Reshaping a nanobody against an anti-sigma factor antagonist

The surface this nanobody covers is mostly helical, with greasy side chains bordered by serines, a glutamine and the long, positively charged arms of lysine and arginine. It belongs to an anti-sigma factor antagonist from Oscillatoriales.

Target sequence: MKTVDIKKHIILTPHHRLDLVGANAIKEQFLSLIEKEANLWIIDMANVEFIDSSGLSALVIGLKTARDHGYSLVICNLNPTVKLTFEITQLDRVFQIFNNLDEVFSDFD

Starting nanobody: QVQLVESGGGLVQAGGSLRLSCAASGSISNAVMVGWYRQAPGKQRELVAAILVGDFLYYADSVKGRFTLSRDNAKNTVYLQMNSLKPEDTAVYYCNVLLSQFYWGQGTQVTVSS

Folding the sequences together gives this model.
């Protein structure tokens, strides 16, 4: 059972690499979302082919930022290479990860 | 480079308590994540508890209410207080820190006898 009533969502579609440059870009996007009254942040990773520890760090910062404002952050559409990175680090236990957007909306309606 | 050294493991009776410590050779105040993993014989390593940036705490369902994770940034040390221990908590416990990369300790054995 979700503890947050979802009023509005925003979907972020990061660029192909969540490395240092991509991490900085998505962190800036998280900051811009704080004032936008969207209490569900969806990170659609369909176009992300590579992630390193900088990218993982940015996602953790985003999760904390969302949580601090009473929002939720979820991830979906991990390709196999990126999914393996989450599994190896066990960060798939920390984030709410869905196969696709339809599953996100089914879970949060 | 950061080196992590675990201590505090040992043999304990079911229902008992242990406190694990993880001393870091350098500052961990900027770490995005600090935490503990464990690996039982023949099983995959699993995340037990973590402190994420902004003091966001994660606990595995199997340890919630029994384990408490904390840190002392002045001493560059992470602690895992383990109470009400069960035989299924028997494992090697590894300290982990995420900075620019993941750093791992050597592990400390925890054995819980029935």
């Amino acid at each position: 059972m979700k503890t947050v009533d979802i009023k509005k969502h925003i979907i972020l579609t990061p660029h192909h690499r969540l490395d240092l440059v991509g991490a900085n870009a998505i962190k800036e996007q998280f900051l811009s979302l704080i004032e936008k009254e969207a209490n569900l942040w969806i990170i659609d990773m369909a176009n992300v082919e590579f992630i390193d520890s900088s990218g993982l760090s940015a996602l953790v910062i985003g999760l904390k930022t969302a949580r601090d404002h009473g929002y939720s952050l979820v991830i979906c559409n991990l390709n196999p290479t990126v999914k393996l990175t989450f599994e190896i680090t066990q960060l798939d236990r920390v984030f709410q990860i869905f196969n696709n957007l339809d599953e996100v909306f089914s879970d949060f309606d | 480079q950061v080196q992590l050294v675990e201590s505090g493991g040992g043999l304990v009776q079911a229902g008992g308590s242990l406190r694990l410590s993880c001393a870091a050779s350098g500052s961990i105040s900027n770490a995005v994540m600090v935490g503990w993993y464990r690996q039982a014989p023949g099983k995959q390593r699993e995340l037990v508890a973590a402190i994420l940036v902004g003091d966001f705490l994660y606990y595995a369902d199997s340890v919630k209410g029994r384990f408490t994770l904390s840190r002392d940034n002045a001493k560059n040390t992470v602690y895992l207080q383990m109470n009400s221990l069960k035989p299924e908590d028997t494992a090697v416990y590894y300290c982990n820190v995420l900075l620019s990369q993941f750093y791992w300790g050597q592990g400390t054995q925890v054995t819980v006898s029935s």

Numbering runs sequentially along each chain rather than following an antibody scheme. All structures and binding changes here are computed, and none has been confirmed by measurement.

At the start, the nanobody's CDR2 loop lies across the target from Val60 to Arg67 and reaches Arg93 and Val94. CDR1 and CDR3 sit nearer the target's Ser53 and Ser57, while the framework meets its Thr89 and Gln90. Every mutation is in the nanobody, and each variant is compared with the parent sequence, the best design up to that point.

What does asparagine in place of Val32 do?

Result: predicted affinity falls. Val32, in CDR1, rests against the target's Ser57 and Val60, and with asparagine the complex cannot be modelled reliably. A polar amide is probably a poor partner for the methyl groups of Val60.

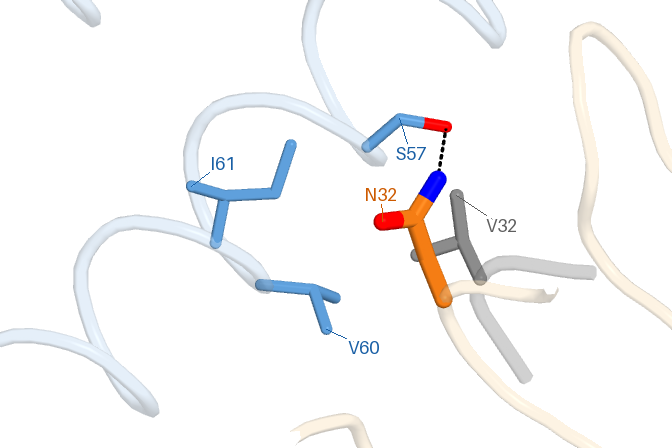
Asparagine in place of Val32 near the target's Ser57, Val60 and Ile61, with the old side chain gray, the new one orange and target residues blue. Only one of the repeated predictions is pictured each time, with dashes for its possible hydrogen bonds; the text goes by what most predictions agree on, which may be fewer bonds.

How about glutamine in place of Val53, glutamate in place of Asp55, leucine in place of Tyr58 and asparagine in place of Ser100?

Result: predicted affinity falls steeply, and the binding arrangement becomes uncertain. In the parent, Val53 meets the target's Val60, Ile61 and Lys64, and Tyr58 covers its Arg93 and Val94. Disturbing either could be costly, but the mutations cannot be judged separately.

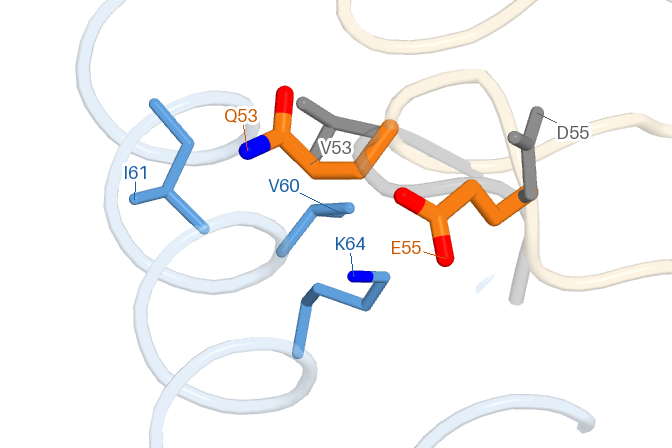
Glutamine in place of Val53 and glutamate in place of Asp55, with the target's Val60, Ile61 and Lys64.

What happens with leucine in place of Phe56?

Result: predicted affinity rises sharply, and this variant becomes the parent sequence. The CDR2 phenylalanine touches the target's Leu63 and Arg67, whereas leucine keeps Leu63 and lets go of Arg67. Over in CDR3, Phe102 gains contact with the target's Ile88. The smaller hydrophobic side chain may let the nanobody settle more comfortably against the helix.

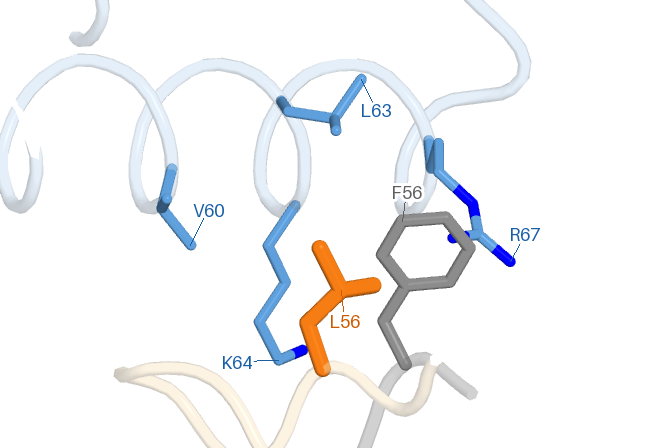
Leucine in place of Phe56, with the target's Val60, Leu63, Lys64 and Arg67.

What comes of tyrosine in place of Gly54, phenylalanine in place of Leu56, tryptophan in place of Leu98 and glycine in place of Ser100?

Result: there is a large fall in predicted affinity. Tyr54 reaches the target's Ile61 and Lys64, Phe56 adds Lys64 and Arg67, and Trp98 meets the target's Leu56 and Leu91. Yet the nanobody's Val32 and Leu52 each give up a contact, so the rings may be propping the surfaces apart. The variant also undoes the previous favorable mutation.

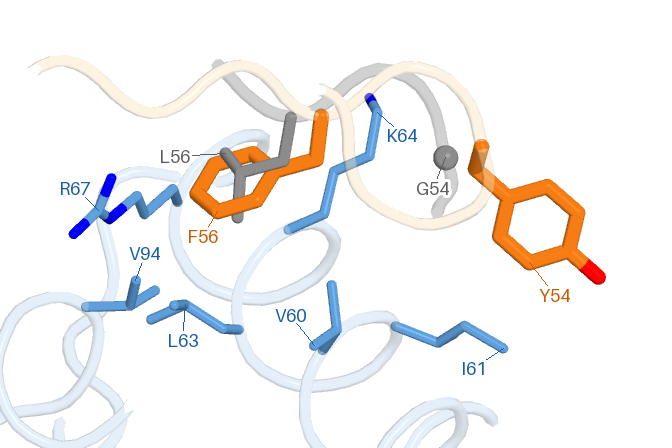
Phenylalanine in place of Leu56 and tyrosine in place of Gly54, with target residues including Ile61, Leu63, Lys64 and Arg67.

Does anything change with tryptophan in place of Leu57 and glutamine in place of Leu99?

Result: predicted affinity holds about steady, and the parent stays. Neither residue at position 57 engages the target consistently. In CDR3, Gln99 lacks the backbone hydrogen bond that Leu99 makes to the target's Ser53, but extra packing by the nanobody's Leu56 and Leu98 may compensate.

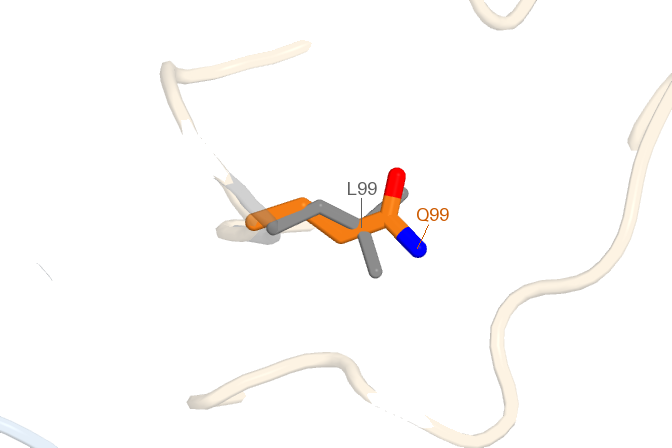
Glutamine in place of Leu99, with no target residue near enough to draw.

What about threonine in place of Val32 and glutamate in place of Tyr58?

Result: predicted affinity falls a long way. Thr32 hydrogen-bonds to the target's Ser57, and Glu58 forms a salt bridge with its Arg67. However, the nanobody shifts, losing Tyr58's hold on Arg93 and Val94 along with the framework's backbone hydrogen bonds to Gln90. The new polar pairings apparently do not repay those losses.

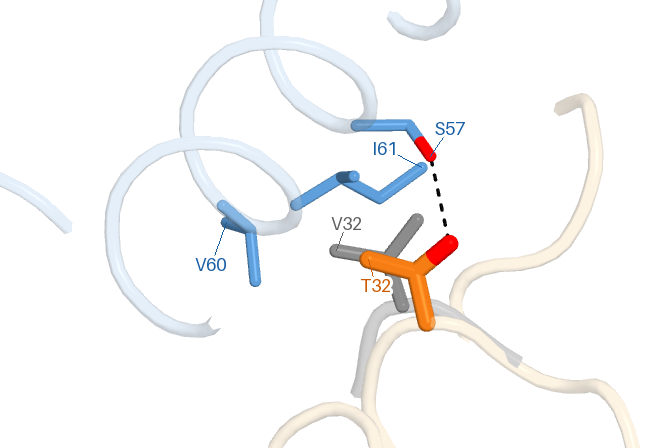
Threonine in place of Val32, with the old binder laid onto the new pose beside the target's Ser57, Val60 and Ile61.

How does the nanobody respond to threonine in place of Val53, leucine in place of Gly54, phenylalanine in place of Tyr58 and serine in place of Phe102?

Result: predicted affinity rises, and all four mutations pass into the parent sequence. Threonine, shaped like valine but bearing a hydroxyl, hydrogen-bonds to the target's Ser57 while lying against Val60 and Ile61. Leu54 covers the target's Ile61 and Lys64, where glycine has no side chain to offer. Phe58 gives up tyrosine's hydrogen bond to Arg93 but still lies on Arg93 and Val94, and Ser102 abandons Ile88 and Thr89. No single mutation can claim the gain.

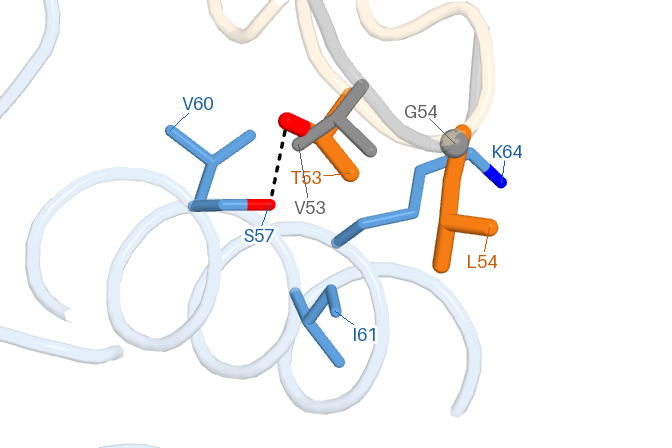
Threonine in place of Val53 and leucine in place of Gly54, with the target's Ser57, Val60, Ile61 and Lys64.

What follows from aspartate in place of Thr53, asparagine in place of Leu56, histidine in place of Phe58 and valine in place of Leu98?

Result: predicted affinity falls heavily, leaving no dependable model of the complex. The CDR2 mutations all add polarity where the parent covers the target's Val60, Ile61, Leu63 and Val94. Burying such groups without bonding partners is generally expensive.

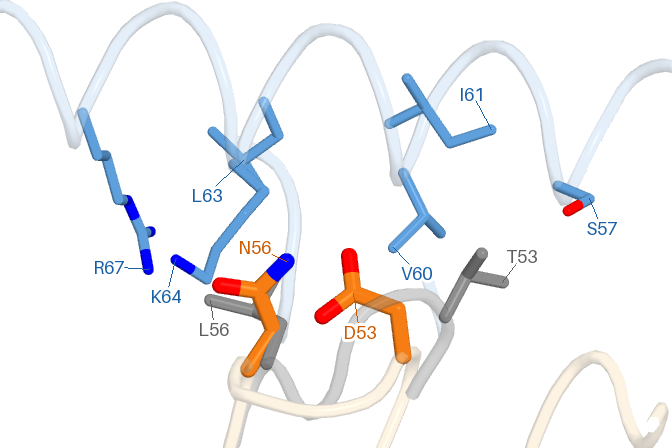
Asparagine in place of Leu56 and aspartate in place of Thr53, laid onto the parent's pose near the target's Ser57, Val60, Ile61 and Leu63.

What is the effect of serine in place of Asn30?

Result: predicted affinity is essentially unchanged, so the parent is kept. This CDR1 position makes no lasting contact with the target as either residue.

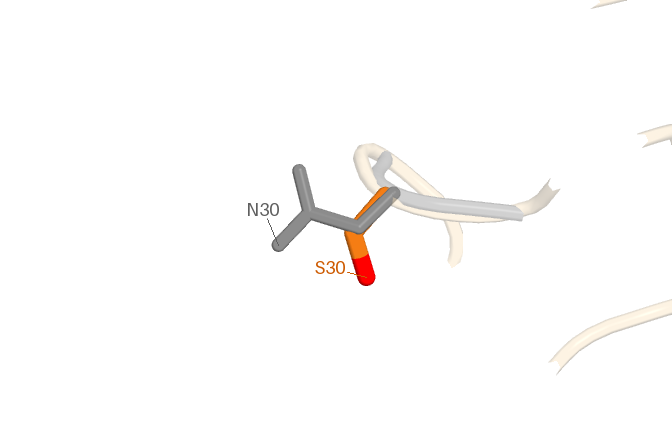
Serine in place of Asn30, with no target residue close enough to show.

How do threonine in place of Met33 and valine in place of Phe58 fare?

Result: the fall in predicted affinity is large. Position 33 only grazes the target either way. Valine seems too short to reach the target's Arg93 and Val94 as Phe58 does, and the framework loses hydrogen bonds to Thr89 and Gln90, though the nanobody's Arg45 finds one to Arg93.

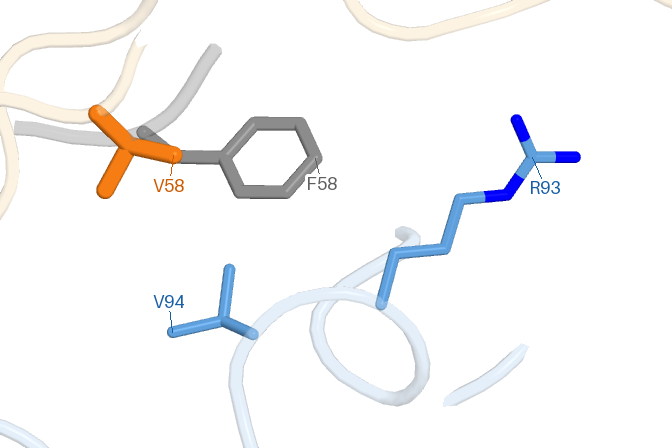
Valine in place of Phe58, with the target's Arg93 and Val94.

What happens with threonine in place of Leu54 and asparagine in place of Ser100?

Result: predicted affinity falls. The shorter, more polar Thr54 only brushes the target's Ile61 and Lys64, and the nanobody's Leu56 also loses Lys64. Position 100 stays marginal to the interface, making the lost leucine the likelier cause.

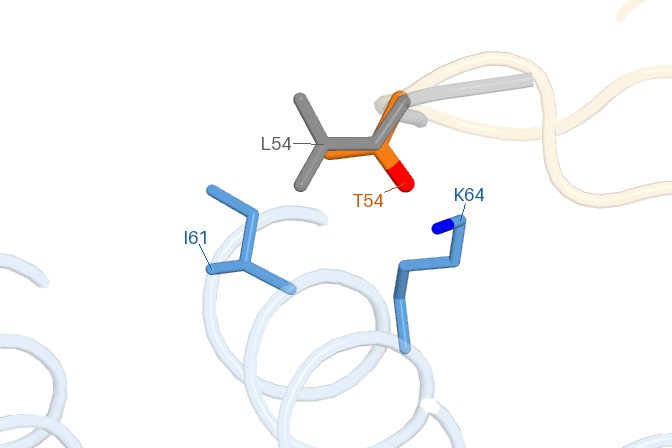
Threonine in place of Leu54, with the target's Ile61 and Lys64.

And leucine in place of Phe58, with serine in place of Leu98?

Result: predicted affinity falls sharply, and where the nanobody sits becomes unclear. Leucine is hydrophobic but lacks the flat face that Phe58 presents to the target's Arg93 and Val94. Leu98 only skims the target's Leu56 and Thr89, though its removal may also matter.

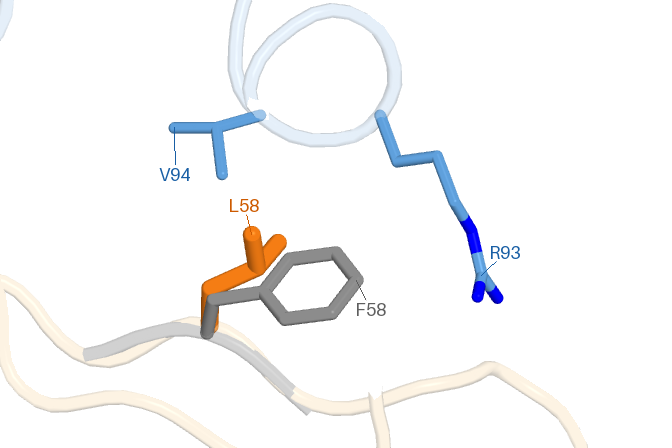
Leucine in place of Phe58, laid onto the parent's pose by the target's Arg93 and Val94.

What does lysine in place of Phe58 do on its own?

Result: predicted affinity falls by a wide margin, with no trustworthy bound structure. This variant isolates position 58. Lysine removes the ring and would bring a positive charge near the target's Arg93, and both effects probably hurt.

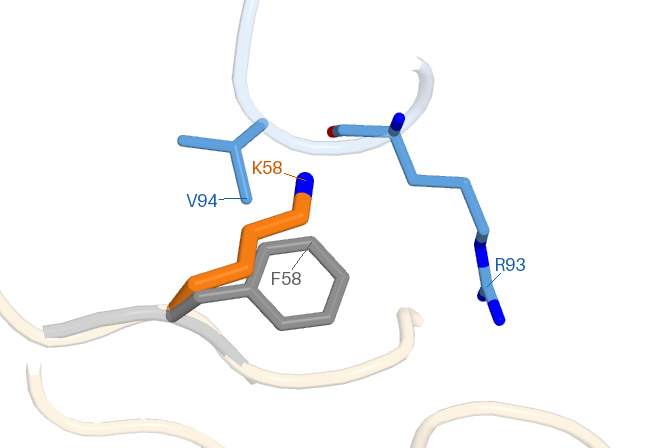
Lysine in place of Phe58, laid onto the parent's pose by the target's Arg93 and Val94.

What about glutamine in place of Met33, tryptophan in place of Leu56, valine in place of Phe58 and valine in place of Ser100?

Result: a steep fall in predicted affinity follows. Gln33 hydrogen-bonds to the backbone of the target's Thr89, and Trp56 extends to its Arg67. But Val58 again leaves Arg93 and Val94, and the framework's Arg45 and Leu47 release Gln90. Added contacts elsewhere do not appear to substitute for these.

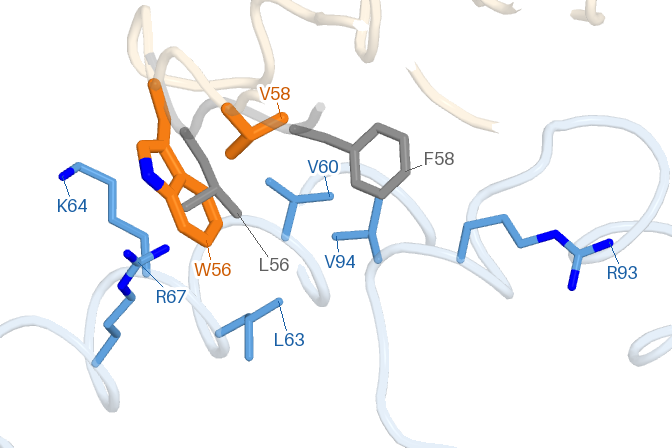
Tryptophan in place of Leu56 and valine in place of Phe58, with target residues including Leu63, Arg67, Arg93 and Val94.

How do isoleucine in place of Leu54 and threonine in place of Leu98 compare?

Result: predicted affinity falls substantially. Ile54 still meets the target's Ile61 and Lys64, while Thr98 loses leucine's light touch on the target. The nanobody's Val32 and Leu52 slip off Ser57 and Val94, respectively. These modest changes do not fully explain so large a fall.

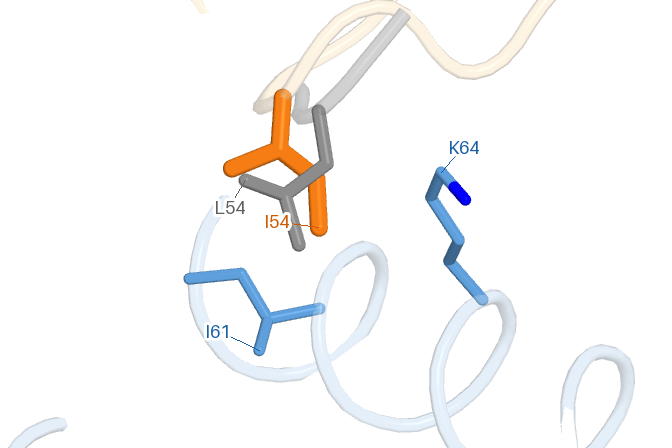
Isoleucine in place of Leu54, with the target's Ile61 and Lys64.

What comes of glycine in place of Leu56 and glutamine in place of Phe58?

Result: predicted affinity falls far below the parent's, and the model cannot place the nanobody with confidence. Glycine leaves nothing to cover the target's Val60, Leu63 and Lys64, while glutamine replaces the ring over Arg93 and Val94. Much of CDR2's hydrophobic grip is presumably gone.

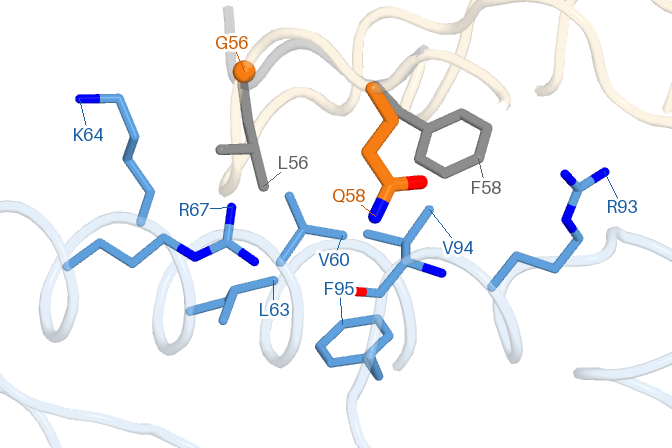
Glycine in place of Leu56 and glutamine in place of Phe58, laid onto the parent's pose near the target's Val60, Leu63, Arg93 and Val94.

What happens with leucine in place of Met33, tyrosine in place of Leu56, glutamate in place of Phe58 and isoleucine in place of Leu98?

Result: again predicted affinity falls greatly, and the docking is doubtful. Glutamate might seem a natural match for the target's Arg93, but it cannot cover Val94 as a ring does. Tyr56 also restores bulk beside the target's Leu63, so the blame may be shared.

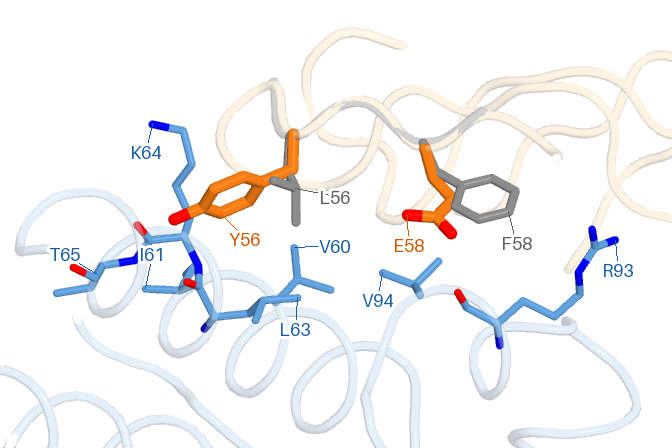
Tyrosine in place of Leu56 and glutamate in place of Phe58, laid onto the parent's pose near the target's Leu63, Lys64, Arg93 and Val94.

What does isoleucine in place of Leu56 do?

Result: predicted affinity falls sharply. Isoleucine keeps the target's Val60 and Lys64 but misses Leu63. It has the same atoms as leucine and branches closer to the backbone, so shape, beyond greasiness alone, seems to count here.

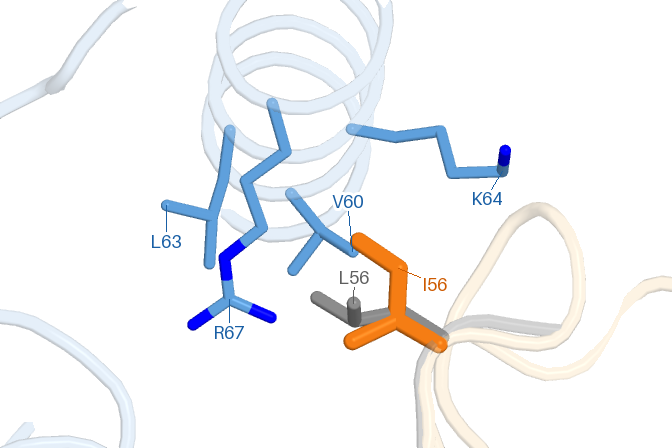
Isoleucine in place of Leu56, with the target's Val60, Leu63, Lys64 and Arg67.

How about serine in place of Asn30 and methionine in place of Ser102?

Result: predicted affinity rises, and both mutations are kept. Ser30 remains clear of the target, while the long, flexible Met102 lies against the target's Thr89, which serine does not steadily reach. Because Ser30 alone made little difference earlier, methionine probably supplies the gain.

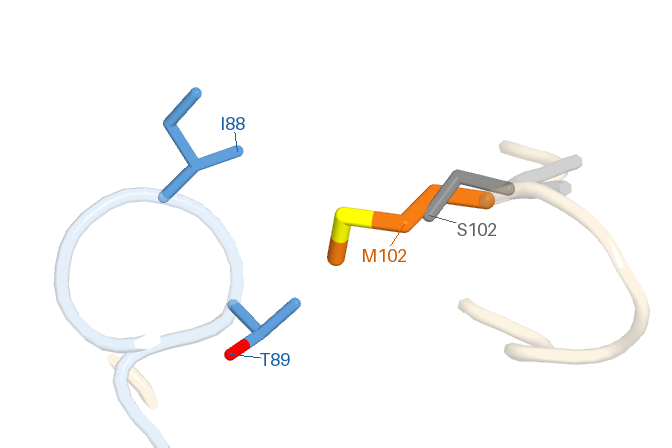
Methionine in place of Ser102, with the target's Ile88 and Thr89.

That variant is the best overall, with a confidently modelled interface and predicted affinity far above the starting nanobody's. It carries Ser30, Thr53, Leu54, Leu56, Phe58 and Met102.

Final sequence: QVQLVESGGGLVQAGGSLRLSCAASGSISSAVMVGWYRQAPGKQRELVAAILTLDLLFYADSVKGRFTLSRDNAKNTVYLQMNSLKPEDTAVYYCNVLLSQMYWGQGTQVTVSS

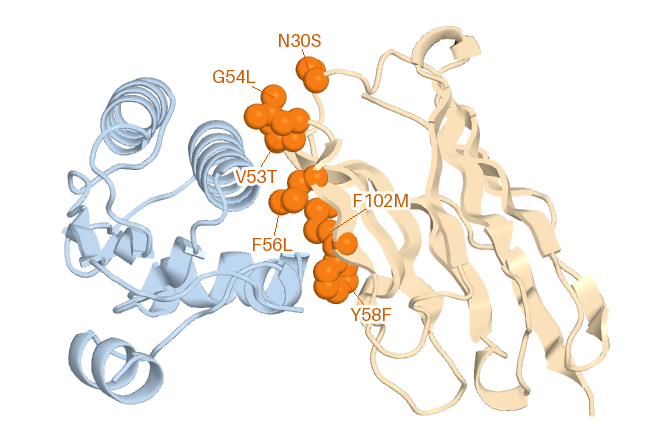
The final complex, with the target pale blue, the nanobody pale orange and side chains that differ from the start as orange spheres.

For this target, the predictions favor a closely fitted, mostly hydrophobic CDR2. The clearest preferences are leucine at nanobody position 56, against the target's Val60, Leu63 and Lys64, and phenylalanine or tyrosine at 58, over its Arg93 and Val94. Threonine at 53, bonded to the target's Ser57, and leucine at 54, covering Ile61 and Lys64, also look suitable, although they arrived together with other mutations.

Around that core, the models favor the nanobody's Val32 by the target's Ser57, Leu52 on Val60 and Val94, and Met102 on Thr89. They retain hydrogen bonds from the framework's Tyr37, Arg45 and Leu47 to the target's Thr89 and Gln90, and from the backbone of Leu99 to Ser53.

The predictions argue against phenylalanine or isoleucine at 56, losing the benzene ring at 58, and putting amides or charges over the greasy patches. Leu98 is also best left alone, since every variant replacing it has much lower predicted affinity, though none tests it singly.